Scientist: How does an antibody grip a helical surface where a greasy leucine sits among charged side chains? That is the problem posed by this DUF3606 domain-containing protein from Variovorax.

The target sequence: MPQNQASSQAESIDVSSTRAVEDLARRFDATPEQIREAVKAVGSRVADVELHLKGTRSASNEQRVDSSP

The starting Fv: VH: QVQLVQSGAEVKKPGSSVKVSCKASGGSLSNTFIHWVRQAPGQGLEWMGIIATITGTIYYNQRFKGRVTITADESTSTAYMELSSLRSEDTAVYYCARSDDSISYSFVADVWGQGTLVTVSS VL: DIVMTQTPLSLSVTPGQPASISCRSSQSLLSSSGNNDLHWYLQKPGQSPQLLIYEASNRFSGVPDRFSGSGSGTDFTLKISRVEAEDVGVYYCMQTFELPFTFGQGTKLEIK

The two are predicted to dock like this:
């Protein structure tokens, strides 16, 4: 459960599941490869992956470099 | 229920830096995202960046690249924004704002700090 | 960057009358899952912004039902069915579809 609003939960991506990756790729308008790359960059929590993808569509690529410590 | 409490107003000289803090009370920063937004006097809102508090991943608005540093310390439930090489145009109220996935995955900010006025003058 | 354009930039409304504020984005904010990443805030005089509407049409907790949001893609509208004195302030739309996130210029609502 998310700690502050208790109405949802921290969703995680099972990258070993082809169906899970494909479902998220459709949800985020991305490719399965982009989903796997995002998980490597920011971990498997869906919200972190989504934010990463919102940055990779952006012309501001330098912001993404700073986010990969 | 969660509140974001920001550090107090600051008066700075051009060329210096300012570091604004944003502390969560009544909850934690776990599984949250903290936005930083500024507002010059009489002007609109300008988004500066966001930090994912779990991973420490940061995305900056390009117009501030090289001058803004955003960090978070989960142990104290506090986020920070530092703006360097200050100019008079940086005079503004600086807000922190929280989003999490409790209402949606849209990164909408539902809790805002009270704002920190930073005045840059000679 | 996605440009958010609000109209009007200012409006003056007699109490009890409706108000309508438009927000247009320079590209679609509609995700493939069918959600619009467009949100509305009110900043009352001297206060921090407060969330009114998220994802174009969802009223945030505690927001009176006289506020409603509609629209999809690039064109969005915030409506207040009966303006009250407490509604004065500056209304902003914000997109969270892609980074950097951006706001509209704001619409100042006054009571006449």
């Amino acid at each position: 459960m998310p700690q502050n609003q208790a109405s949802s939960q921290a969703e995680s991506i099972d990258v070993s599941s082809t169906r899970a990756v494909e479902d998220l790729a459709r949800r985020f308008d991305a490719t399965p490869e982009q989903i796997r790359e995002a998980v490597k960059a920011v971990g498997s929590r869906v919200a972190d992956v989504e934010l990463h993808l919102k940055g990779t569509r952006s012309a501001s690529n330098e912001q993404r470099v700073d986010s990969s410590p | 229920q969660v509140q974001l409490v920001q550090s107090g107003a600051e008066v700075k000289k051009p060329g210096s830096s300012v570091k604004v803090s944003c502390k969560a009370s009544g909850g934690s920063l776990s599984n949250t995202f903290i936005h930083w937004v500024r507002q010059a006097p009489g002007q609109g809102l300008e988004w500066m960046g966001i930090i994912a508090t779990i991973t420490g991943t940061i995305y900056y608005n390009q117009r501030f690249k090289g001058r803004v540093t955003i960090t978070a310390d989960e142990s104290t439930s506090t986020a920070y924004m530092e703006l360097s090489s200050l100019r008079s145009e940086d005079t503004a109220v600086y807000y922190c704002a929280r989003s999490d996935d409790s209402i949606s995955y849209s990164f909408v900010a539902d809790v805002w700090g009270q704002g920190t006025l930073v005045t840059v003058s000679s | 960057d996605i440009v958010m354009t609000q109209t009007p930039l200012s409006l003056s409304v007699t109490p009890g009358q409706p108000a309508s504020i438009s927000c247009r984005s320079s590209q679609s904010l509609l995700s493939s899952s069918g959600n619009n990443d467009l949100h509305w805030y009110l900043q009352k005089p001297g206060q921090s912004p407060q969330l009114l509407i998220y994802e174009a049409s969802n009223r945030f907790s505690g927001v009176p039902d006289r506020f409603s949001g509609s629209g999809s893609g690039t064109d969005f509208t915030l409506k207040i069915s009966r303006v009250e004195a407490e509604d004065v302030g500056v209304y902003y739309c914000m997109q969270t579809f892609e980074l950097p996130f951006t706001f509209g210029q704001g619409t100042k609502l006054e009571i006449k």

Colleague: Every structure and binding outcome here is computed, not measured. Numbering runs sequentially along each chain; binder residues carry VH or VL, and the rest are the target's. Initially, VH Phe33, Ile50, Tyr59 and Phe107 surround target Leu51, together with VL Leu99 and Phe101. Target Lys54 forms a salt bridge with VL Asp37 and hydrogen bonds with the CDR-L3 backbone.

Scientist: Call the best design so far the template. True or false: VH Tyr105Thr, in CDR-H3, costs some binding.

Colleague: False; predicted binding improves, and this becomes the template. The tyrosine's hydrogen bond to Glu11 goes, and threonine only grazes Arg27 and Glu50. The binder shifts, bringing VH Tyr59 against Val65, so the smaller side chain may allow a better seating.

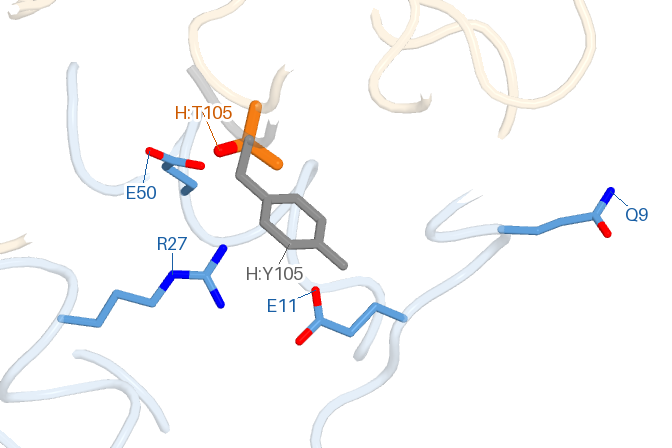
VH Tyr105Thr, with the old side chain gray, the new one orange, and target residues including Glu11, Arg27 and Glu50 blue. Here and below, any dashes link polar atoms that lie close in one sampled model; only those that persist from model to model count as bonds in the text.

Scientist: Tell me whether VH Phe107Asp + VL Thr96Asp, in the CDR3 loops, binds better or worse.

Colleague: Far worse, as predicted, with no reliable placement. VH Phe107 covers Glu50, Leu51 and Lys54, while the VL Thr96 backbone bonds to Lys54. Losing the ring and adding negative charge near Glu50 could both hurt.

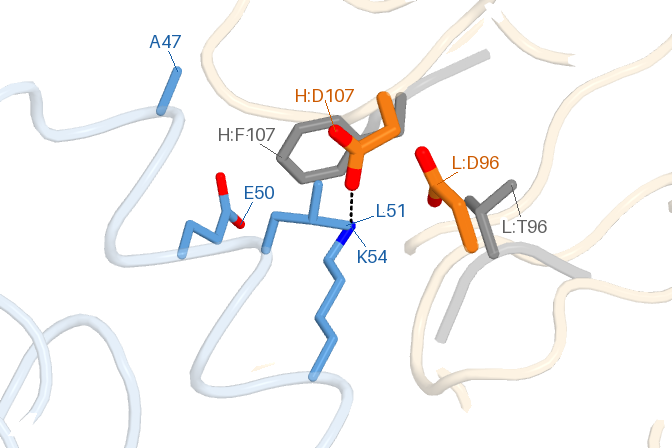
VH Phe107Asp + VL Thr96Asp, with target Glu50, Leu51 and Lys54.

Scientist: What would you anticipate from VL Phe97Thr + Leu99Tyr, in CDR-L3?

Colleague: A decline in modelled binding. VL Thr97 loses the backbone hydrogen bonds to Lys54 and Arg57. VL Tyr99 bonds to the Leu51 backbone, but gives up leucine's packing there and its backbone bond to Lys54. New contacts in the shifted pose apparently fail to compensate.

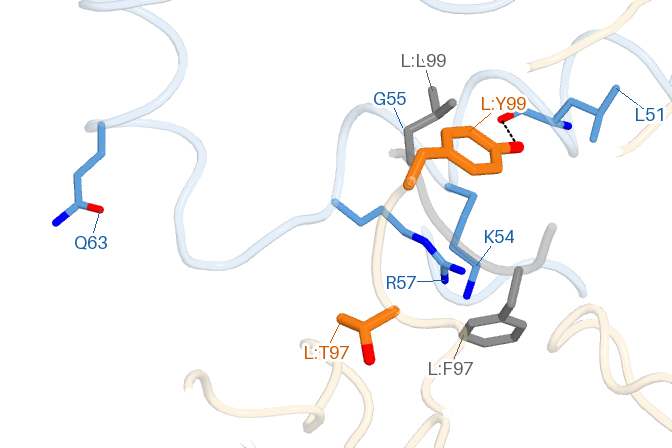
VL Phe97Thr + Leu99Tyr, with target Leu51, Lys54, Gly55 and Arg57.

Scientist: Is it correct that VH Phe33Leu + Gly56Thr outperforms the template?

Colleague: No; it is predicted to underperform badly, without a convincing pose. In CDR-H1, VH Phe33 lies against Arg45, Ala47 and Leu51, a span leucine may not cover. VH Gly56 merely brushes the target's tail, but threonine could strain CDR-H2.

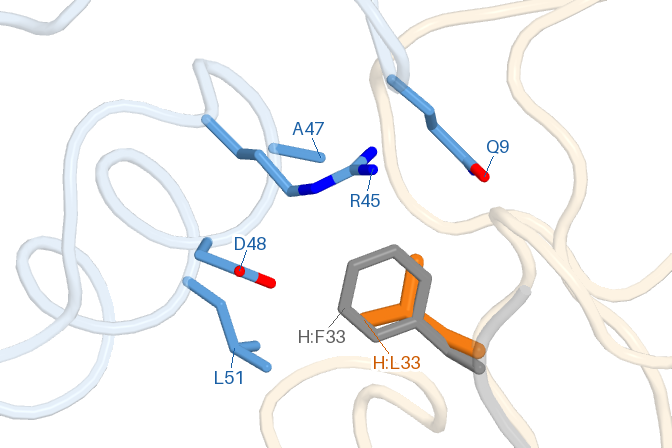
VH Phe33Leu, with target Arg45, Ala47 and Leu51.

Scientist: True or false: VH Phe33His + Asp101Lys loses binding.

Colleague: True; the computed loss is large, and the pose uncertain. Histidine offers Leu51 a more polar ring, while lysine replaces the CDR-H3 salt bridge to Arg45 with likely repulsion. Either could be responsible.

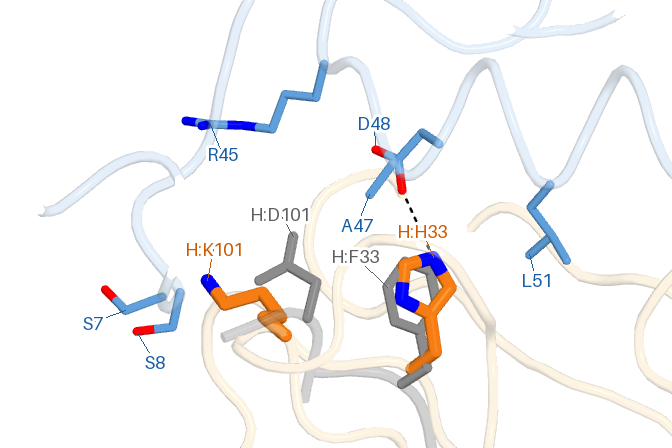
VH Phe33His + Asp101Lys, with target Arg45, Ala47 and Leu51.

Scientist: Does VH Thr32Tyr, in CDR-H1, leave binding better or worse?

Colleague: Neither; predicted binding is about equal, so the template stays. Neither residue touches the target steadily, and a new hydrogen bond from VH Tyr59 to His52 brings no evident benefit.

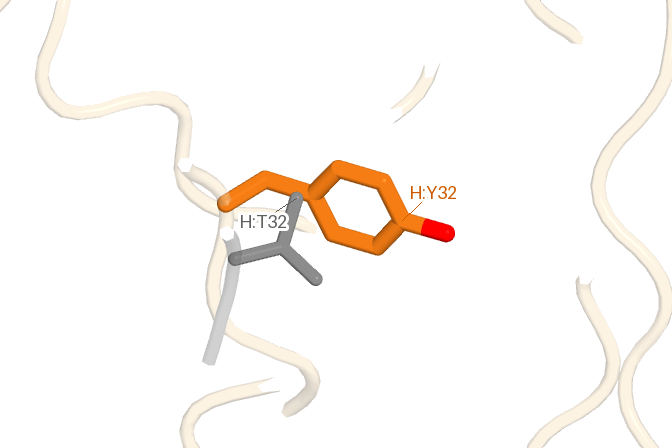
VH Thr32Tyr, with no target residue close enough to draw.

Scientist: What do you expect from VL Leu99Tyr alone?

Colleague: A steep predicted decline, with no settled pose. Leucine fits against Leu51, Lys54 and Gly55, where tyrosine is probably too bulky. The contacts don't explain why it fares less badly alongside VL Phe97Thr.

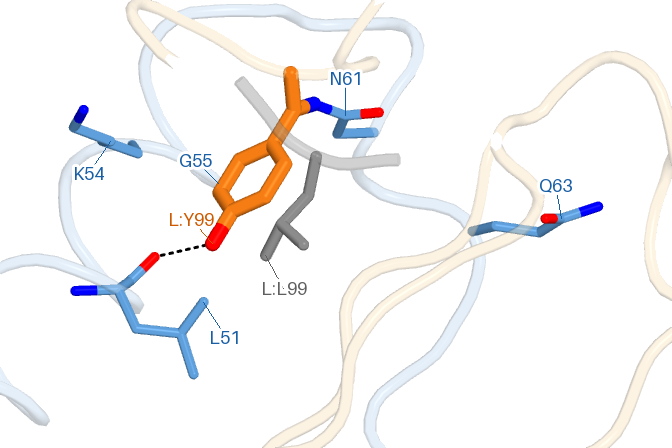
VL Leu99Tyr, with target Leu51, Lys54 and Gly55.

Scientist: Is it fair to say VH Ile50Tyr, in CDR-H2, beats the template?

Colleague: No; modelled binding is far worse, and no dependable complex emerges. Isoleucine rests directly on Leu51, and I suspect there is no room for a long, rigid ring.

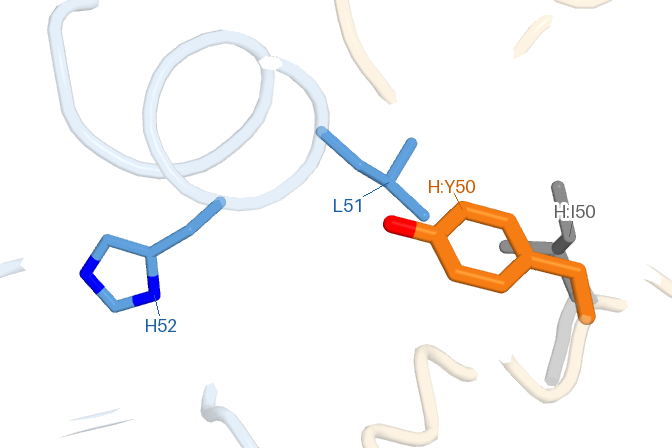
VH Ile50Tyr laid onto the earlier design's pose, with target Leu51 and His52.

Scientist: True or false: VH Phe33Tyr + VL Glu98Gln weakens binding.

Colleague: False; predicted binding holds level, and the template stays. VH Tyr33 keeps Ala47 and Leu51, trading Arg45 packing for hydrogen bonds to Asp48's side chain and backbone. In CDR-L3, VL Gln98 settles against Ser58. Losses elsewhere, including VL Phe97's backbone bond to Lys54, may cancel the gains.

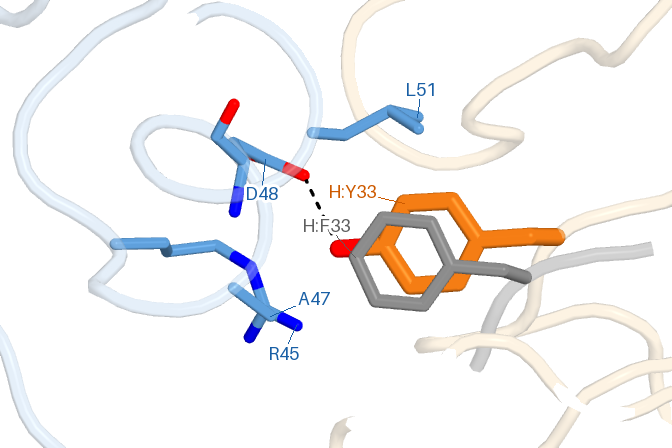
VH Phe33Tyr, with target Ala47, Asp48 and Leu51.

Scientist: Tell me whether VH Phe33Tyr + Ile54Ala is better or worse.

Colleague: Better, by prediction, and both swaps enter the template. Tyrosine again bonds to Asp48. In CDR-H2, alanine skims Arg45 where isoleucine has no steady contact, and the pose moves. Trimming that loop might let the new bonds pay off, but this trial isolates neither swap.

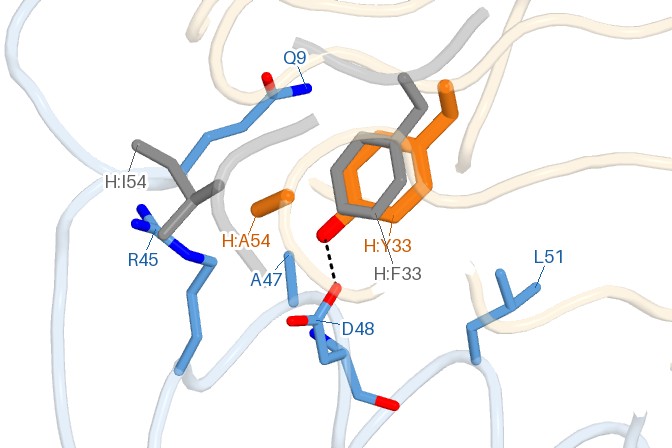
VH Phe33Tyr + Ile54Ala, with target Arg45, Asp48 and Leu51.

Scientist: What outcome would you anticipate for VH Tyr59Phe + VL Leu99Tyr?

Colleague: A large drop in computed binding, with no trustworthy pose. In CDR-H2, VH Tyr59 lies against Leu51, His52 and Gln63. Since VL Leu99Tyr is so damaging alone, we can't tell whether removing the VH hydroxyl matters.

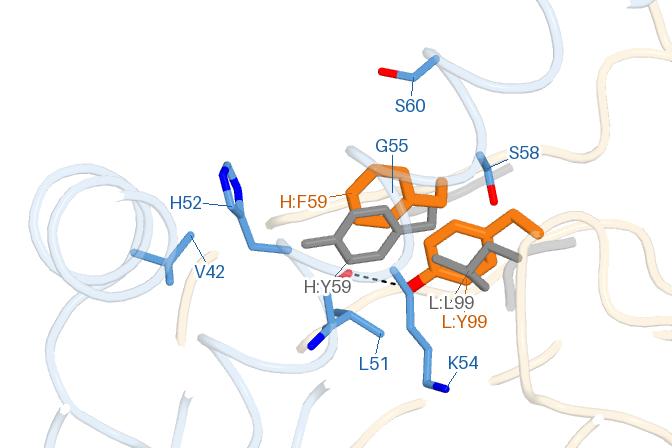
VH Tyr59Phe + VL Leu99Tyr, with target Leu51, His52 and Lys54.

Scientist: Is it correct that VH Tyr59Asn + Thr105Tyr outperforms the template?

Colleague: No; it is predicted to underperform. Asparagine hardly reaches Leu51 and loses the packing on His52 and Gln63. In the shifted pose, restored VH Tyr105 bonds to Glu11 and meets Asn4 and Arg27. Still, it reverses an earlier improvement, so both swaps may contribute.

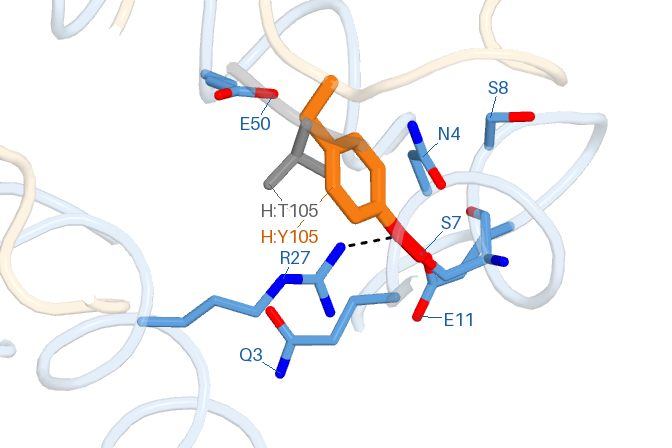
VH Thr105Tyr, with target Asn4, Glu11 and Arg27.

Scientist: True or false: VH Thr57Lys, in CDR-H2, sacrifices binding.

Colleague: False; modelled binding rises, and the swap is kept. Threonine only brushes Val42, whereas lysine packs against it as the pose adjusts. Its long hydrocarbon stem probably matters more than its charge, since no salt bridge appears.

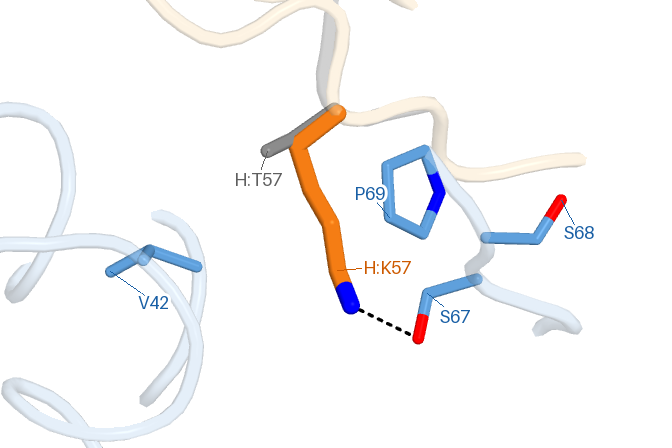
VH Thr57Lys, the old binder laid onto the new pose, with target Val42, Ser67, Ser68 and Pro69.

Scientist: Is binding better or worse with VH Tyr59Asp + VL Phe97Glu?

Colleague: Worse, in the prediction. Aspartate loses the ring's packing on Leu51 and His52. VL Glu97 keeps the backbone bond to Lys54 but not to Arg57. The binder moves, and VL Asp37 loses its salt bridge. As with asparagine, a short polar residue at VH 59 seems poor cover for Leu51.

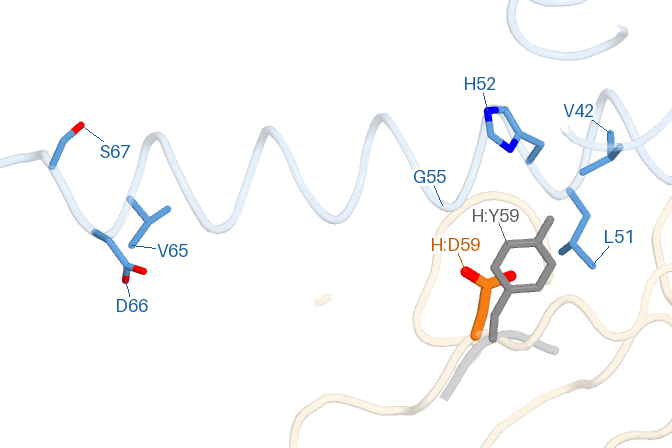
VH Tyr59Asp, with target Leu51, His52 and Gly55.

Scientist: What would you expect from VH Thr32Tyr + VL Asp37Tyr?

Colleague: A predicted improvement, and both are carried forward. In CDR-L1, VL Tyr37 exchanges the Lys54 salt bridge for packing and a hydrogen bond with Glu50, perhaps also easing repulsion between acids. VH Tyr32 just grazes Arg45, while the shifted pose brings VH Tyr33 against Arg45 and Asp48. The earlier neutral result for VH Thr32Tyr points toward the VL swap, though that template differs.

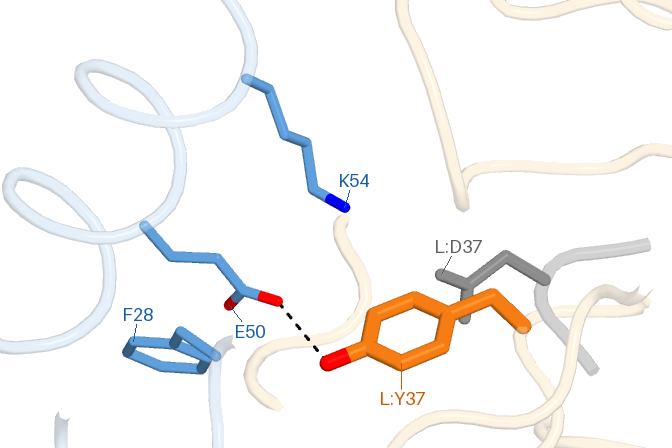
VL Asp37Tyr, with target Phe28, Glu50 and Lys54.

Scientist: Is it correct that VH Ile50Tyr improves on this template?

Colleague: No; predicted binding is again far worse, with no credible placement. Isoleucine still sits on Leu51, and the intervening swaps apparently make no room for tyrosine.

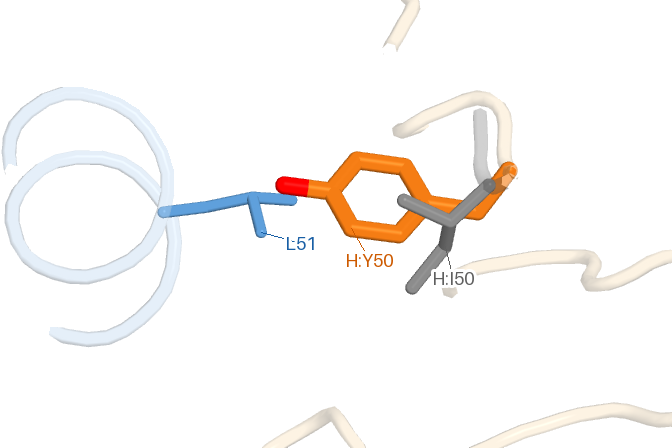
VH Ile50Tyr laid onto the earlier design's pose, with target Leu51.

Scientist: Which design is best overall?

Colleague: The one carrying VH Thr32Tyr + Phe33Tyr + Ile54Ala + Thr57Lys + Tyr105Thr and VL Asp37Tyr. It is predicted to bind far better than the start, with a confidently modelled interface.

Its sequence: VH: QVQLVQSGAEVKKPGSSVKVSCKASGGSLSNYYIHWVRQAPGQGLEWMGIIATATGKIYYNQRFKGRVTITADESTSTAYMELSSLRSEDTAVYYCARSDDSISTSFVADVWGQGTLVTVSS VL: DIVMTQTPLSLSVTPGQPASISCRSSQSLLSSSGNNYLHWYLQKPGQSPQLLIYEASNRFSGVPDRFSGSGSGTDFTLKISRVEAEDVGVYYCMQTFELPFTFGQGTKLEIK

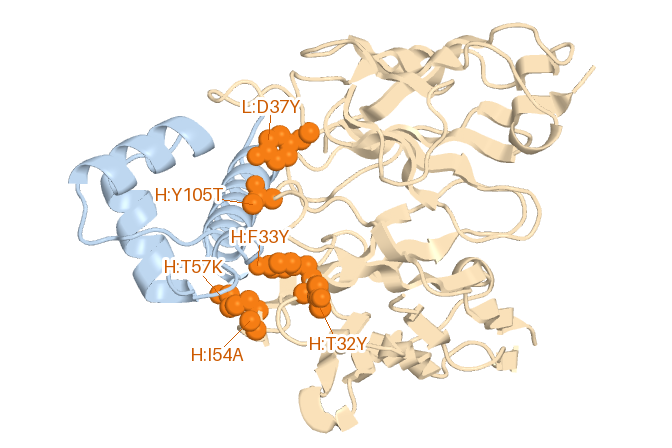
The final complex, target pale blue and binder pale orange, with side chains that differ from the start as orange spheres.

Scientist: So what does this target want from a binder?

Colleague: The predictions favor hydrophobic cover for Leu51: isoleucine at VH 50 and aromatic rings at VH 33, 59 and 107. They favor holding Lys54 with the CDR-L3 backbone, VL Leu99 and VL Phe101. Around that core, tyrosines at VH 33 and VL 37 bond to Asp48 and Glu50, VH Asp101 pairs with Arg45, a long side chain at VH 57 reaches Val42, and a small one suits VH 105. They argue against tyrosine at VH 50 or VL 99 and, less certainly because those swaps come in pairs, against replacing the core rings with smaller or charged residues.